User: The target is the anti-anti-sigma regulatory factor from Methylogaea oryzae.

Target sequence: MGFIGRISKFESADKNTLFVRVHSRFDFRLQREFRAACHVRRYRRYVIDLGGIDCIDSAALGMLMLLYRHAGEDRRAIALIQCGSEVLEILRIARFGQFFEIAGLDAPGERSEDRSLCFAV

Starting nanobody, numbered sequentially along the chain: QVQLVESGGGLVQAGGSLRLSCAASGFTDPLIYTAWYRQAPGKEREWVAAIFYEAGYTKYADSVKGRFTISRDNAKNTVYLQMNSLKPEDTAVYYCYVLEWGGYWGQGTQVTVSA

Co-folded model of the target and the binder:
């Protein structure tokens, strides 16, 4: 078991998926740690757990965009999960659903933008 | 081809129990994560509970801790949400979300808890 700091990570058994959890604030202070966690190699899949954060800034959005480019610019390669309502609103305003799978953004039965993003395959 | 079917909703009196099921089929990649969300009329959708398949880790919203239990039957590719000690404020449409290569939503199942 490694030390749990501001970011923790682990690989899936088949080594194709990197799971990353951000534990408090997702802001400019995490740039080195996030890069060290996510950019060491290219995974087929990244699952970013944002359930522990209460703050996300523009530098964090930039870090996510850099990860998107690193992962091959495939909208399905990166999932953002466990987002609280404030984080979801920021991601919705930034229109990050076009770059990331975002759990909790746009679900059946919710009245929102009438553009339905069907996350396939 | 990919399908998620929620079931188990209904009308129940306060203090009662329901078990929701989310049955997944048609997936070709390993499933990673399942979460239950709920949305009451006029409210934003809220996360309720989640299970991470490989790690076996479960997580719950504070409002349901100790009352709800998420579990999984790998053989049936089905996730359950056991809801005990139900309260009127648990009334909502419950949705499952499954993460595979992409994310998928079920159609939702109505839970109504009467006083």

Expert: All structures and binding effects here are predictions from scoring modelled interfaces, not measurements.

User: What does E100→Q in the binder's CDR3 do?

Expert: Predicted binding is much weaker. The backbone of E100 hydrogen-bonds to target R45, whereas the variant has no reliable pose. Glutamine could offer the same backbone bond, so the missing negative charge may matter beside this arginine-rich patch.

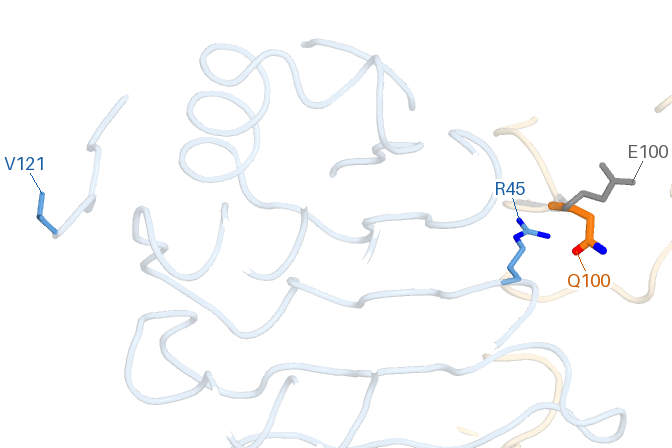
E100→Q near target R45 and V121, with the old side chain gray, the new one orange and target residues blue. The close-ups each come from a single predicted structure, whose polar contacts are dashed; a bond that most other predictions lack is treated as absent in the text.

User: And D29→F, in CDR1?

Expert: By the model, this variant is far less likely to bind. D29 forms a salt bridge with target R44, which phenylalanine cannot make, and no dependable placement emerges. The charge pair probably helps position the loop.

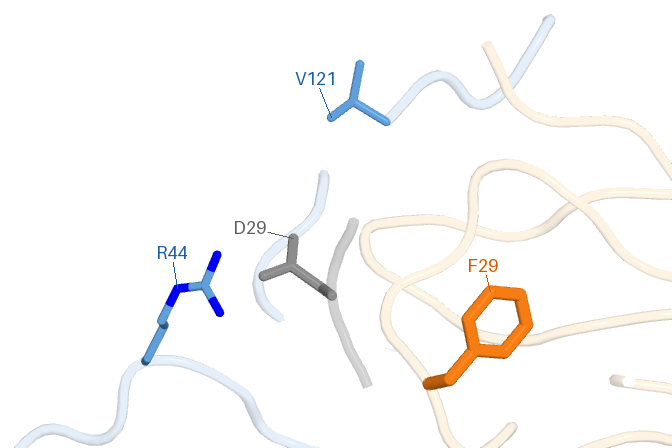
D29→F laid onto the earlier design's pose, with target R44 and V121.

User: How does Y57→Q in CDR2 fare?

Expert: It is superior by the score and becomes the current lead. Y57 only grazes target R21, and Q57 has no consistent target contact. Elsewhere, binder Y97 stops packing against target E101. The tyrosine at 57 seems dispensable, but these contacts do not explain the gain.

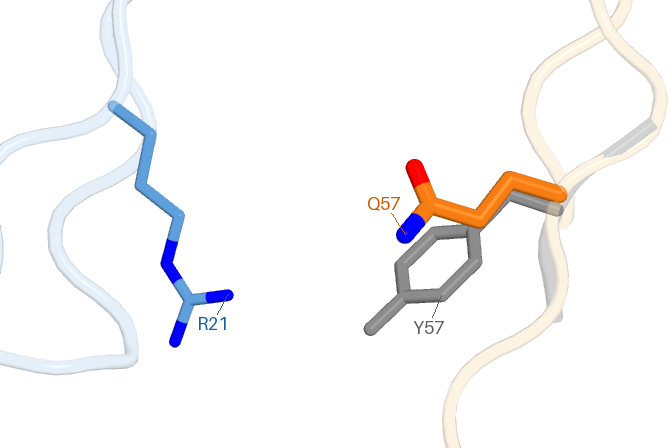
Y57→Q beside target R21.

User: With Q57 in place, what about G102→S in CDR3?

Expert: Predicted binding is far weaker than for the current lead. The glycine brushes target R45 and E101, and the serine brushes R76 and E101. Binder I32 gains packing against target R45, but binder D29 loses its salt bridge to R44. Glycine may allow a loop shape that a side chain disturbs.

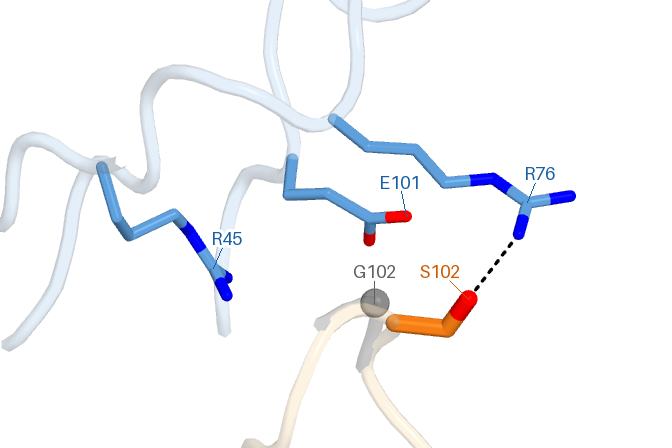
G102→S among target R45, R76 and E101.

User: What happens with W101→D next door?

Expert: The variant is markedly inferior by the score. Binder W101 lies against target R44, R45, R76 and A77, and its backbone hydrogen-bonds to R45. Aspartate keeps only R76, packing against it and forming a salt bridge, while binder I32 picks up target R45. One charge pair apparently cannot replace a broad ring resting against several arginines.

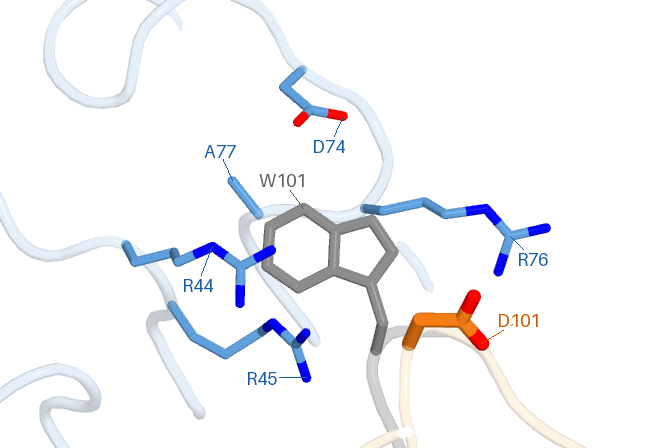
W101→D with target R44, R45, D74, R76 and A77.

User: And Y104→R, also in CDR3?

Expert: Predicted binding is about the same, so the current lead stays. Neither side chain holds a contact with the target, which may explain the tolerance. The backbone hydrogen bond from binder W101 to target R45 disappears at no evident net cost.

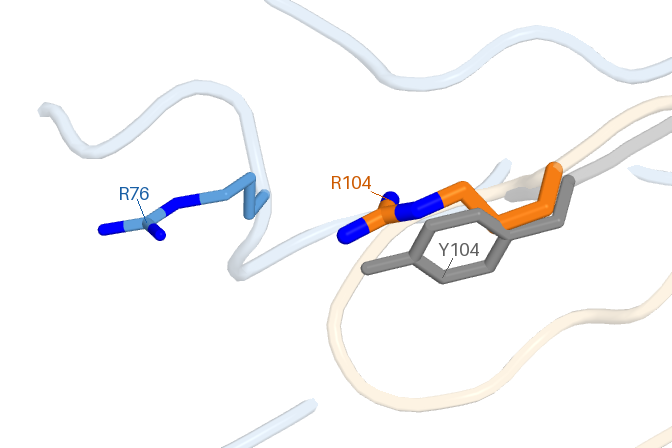
Y104→R near target R76.

User: What does G102→D do?

Expert: This variant is less likely to bind, by the model. Where glycine makes only glancing contacts, aspartate packs against target R76 and forms a salt bridge with it. However, the bridge from binder D29 to target R44 is lost, as it is with serine. The new charge pair may partly offset the cost of a side chain here.

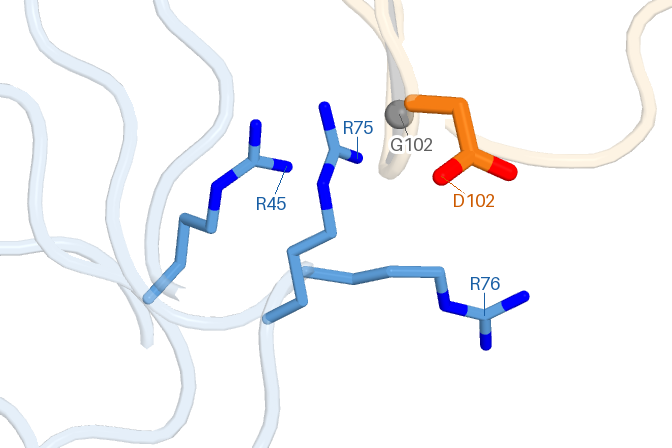
G102→D with target R45, R75 and R76.

User: How about Y97→W, at the base of CDR3?

Expert: Predicted binding is stronger, and this becomes the current lead, carrying both Q57 and W97. Tyrosine hydrogen-bonds to target E101 and packs against A103, and tryptophan keeps only the packing. The binder's framework gains hydrogen bonds to the target backbone, from binder R45 to target G104 and from binder W105 to target L105, although binder W101 loses its backbone bond to target R45. The larger ring may seat the framework better against this target loop.

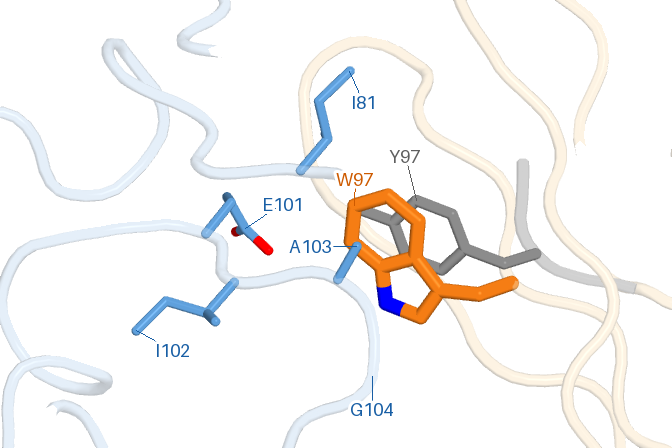
Y97→W with target I81, E101, I102, A103 and G104.

User: On that design, what does G103→M in CDR3 do?

Expert: By the score, it is greatly inferior. The backbone of binder G103 hydrogen-bonds to target E101, and with methionine the model finds no convincing pose. Such a close backbone approach may leave no room for a side chain.

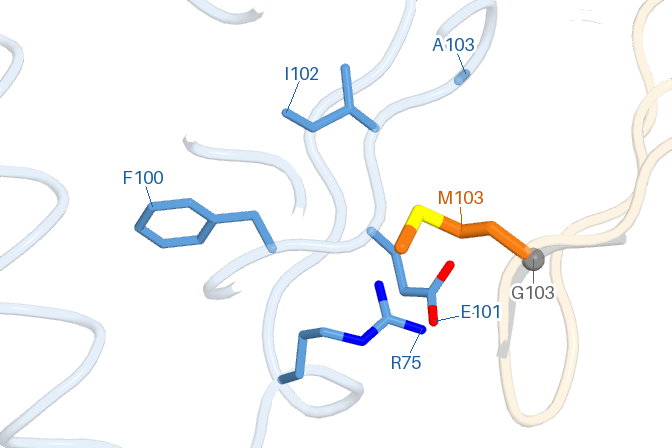
G103→M laid onto the earlier design's pose, with target R75, F100, E101, I102 and A103.

User: How does G102→S behave now that W97 is present?

Expert: Again, predicted binding is much weaker. Serine hydrogen-bonds to target R76, which glycine only skims, and binder W101 regains its backbone bond to target R45. But binder R45 loses its bond to the backbone of target G104. Every replacement at 102 so far gives up a contact elsewhere, which suggests that glycine's flexibility matters to the wider fit.

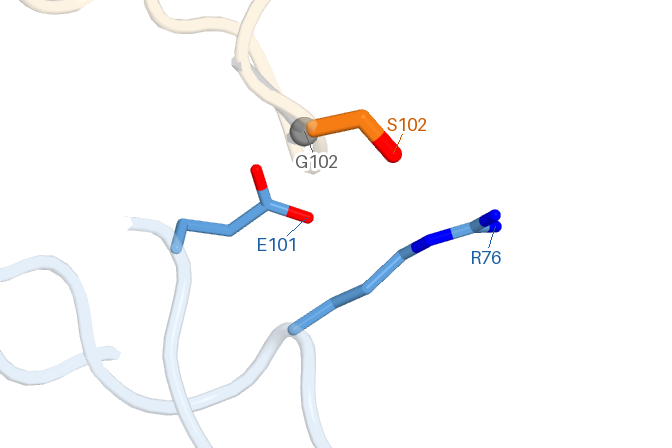
G102→S beside target R76 and E101.

User: What about A55→E in CDR2?

Expert: The model makes this variant far less likely to bind. Alanine has no lasting target contact, while glutamate packs against target F10 and the pose shifts. The backbone of binder P30 now bonds to target R45, and binder W47 packs against target L105. Meanwhile, binder Y37 loses its packing against target G104, and binder R45 loses both G104 and A107. The new contacts appear to be a poor trade for that framework grip.

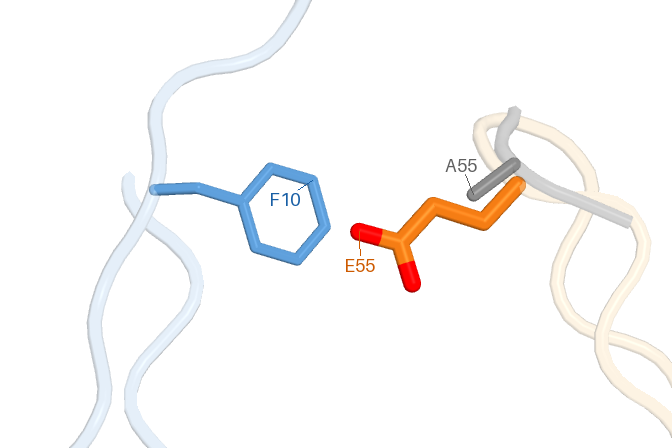
A55→E beside target F10.

User: And D29→F on the current lead?

Expert: It is far inferior by the score here too. Phenylalanine removes the salt bridge to target R44, and the complex again lacks a trustworthy pose. This reinforces the case for an acidic side chain at 29.

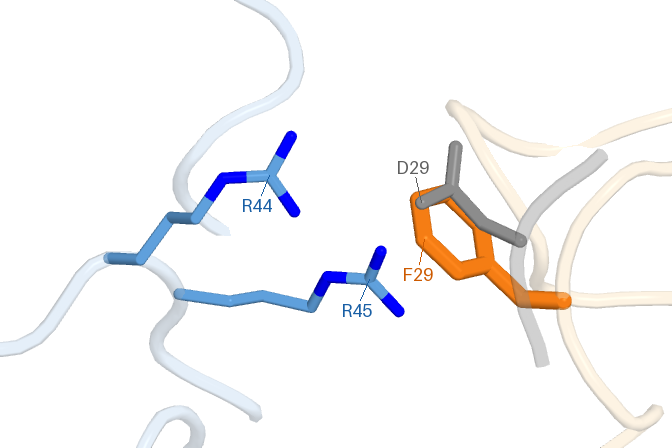
D29→F laid onto the earlier design's pose, with target R44 and R45.

User: What comes of F52→W in CDR2?

Expert: Predicted binding weakens sharply. Phenylalanine packs against target I81, whereas tryptophan rests on Q82 and the binder shifts. Binder W47 trades its packing on target Q82 for L105, and binder Y37 and R45 lose their contacts with target G104. The bigger ring probably does not fit over I81 without displacing the framework.

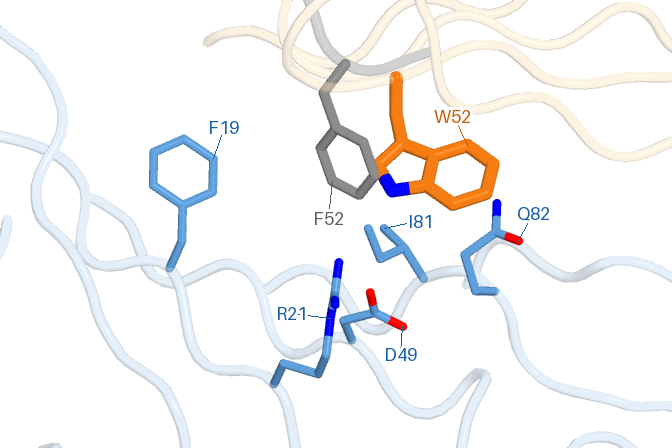
F52→W with target F19, R21, D49, I81 and Q82.

User: How does W101→D fare alongside W97?

Expert: It is much less likely to bind, by the model. In the current lead, binder W101 packs against target R44, R45 and R76, and with aspartate no pose is well supported. Both results for this substitution suggest that the arginines favor a large, flat partner at this position over a small acid.

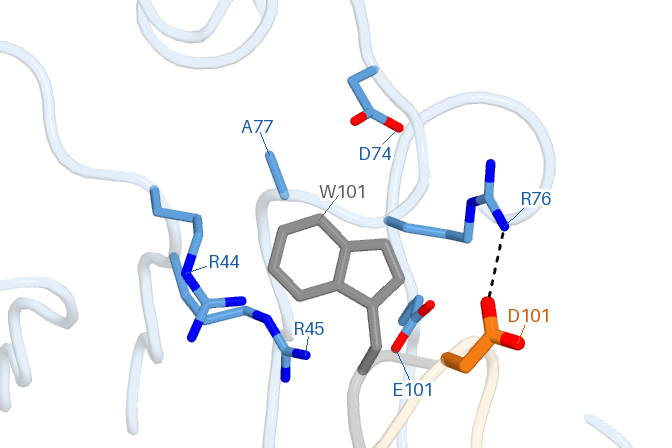
W101→D with target R44, R45, D74, R76, A77 and E101.

User: And E100→S?

Expert: Predicted binding is weaker. Serine keeps the backbone hydrogen bond to target R45, yet binder Y37, R45 and W105 all lose contacts with target G104. That backbone bond alone is evidently not enough. Serine and glutamine both remove a negative charge, a plausible shared cause, though E100 shows no salt bridge to confirm it.

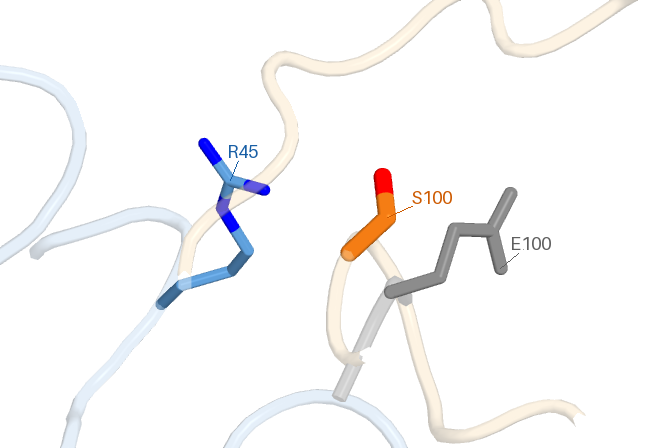
E100→S beside target R45.

User: What does G103→H do?

Expert: The variant is far inferior by the score. Glycine's backbone bonds to target E101, but histidine, like methionine, leaves the model without a credible pose. Two chemically different side chains giving the same result points to a lack of space or a backbone shape that needs glycine.

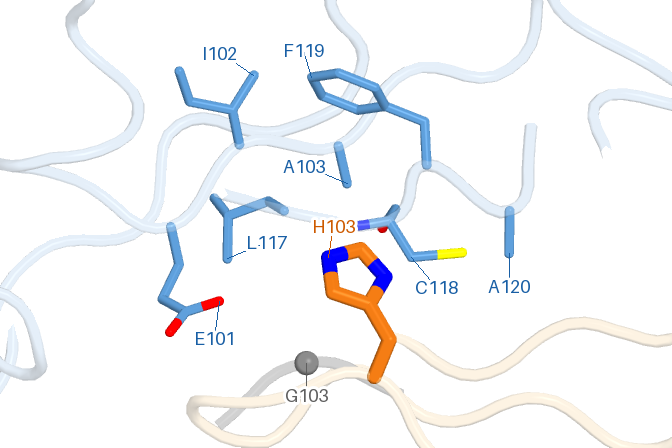
G103→H laid onto the earlier design's pose, with target E101 to A103 and L117 to A120.

User: Which design comes out best overall?

Expert: The one carrying Y57→Q/Y97→W. Its predicted binding is much stronger than that of the starting nanobody, with moderate confidence in the modelled interface.

Final sequence: QVQLVESGGGLVQAGGSLRLSCAASGFTDPLIYTAWYRQAPGKEREWVAAIFYEAGQTKYADSVKGRFTISRDNAKNTVYLQMNSLKPEDTAVYYCWVLEWGGYWGQGTQVTVSA

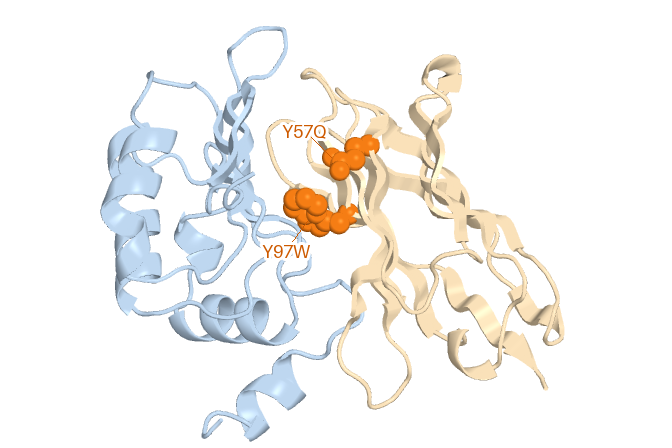
The final complex, with the target pale blue, the binder pale orange and the side chains that differ from the start as orange spheres.

User: So what does this target want from a binder?

Expert: At the target's arginine patch, the predictions favor an acidic binder D29 paired with R44 and a broad aromatic W101 across R44, R45 and R76. They also favor glutamate at binder 100, whose backbone bonds to target R45, and glycines at 102 and 103, the latter bonding to target E101.

Along the target's stretch from A103 to E110, they favor tryptophan at binder 97, against A103, and a closely seated framework. Binder Y37, R45 and W105 hydrogen-bond to the target backbone there, binder Y95 packs against P108, and binder R45 forms a salt bridge with E110.

Around target I81 and Q82, the modelled interface relies on the binder's aromatic Y33, W47 and F52, with phenylalanine preferred to tryptophan at 52. Binder I32 on target F19, L99 on A79, E54 on S12 and A13, and K59 paired with D49 add contacts, though no substitution tests them. Binder 57 does better as glutamine than tyrosine, and 104 tolerates arginine.

The predictions argue against removing the acids at binder 29 or 100, shrinking 101 to aspartate, adding side chains at 102 or 103, enlarging 52 or placing glutamate at 55. A new local contact tends not to pay when it costs the salt bridge to target R44 or the framework's hold on target G104.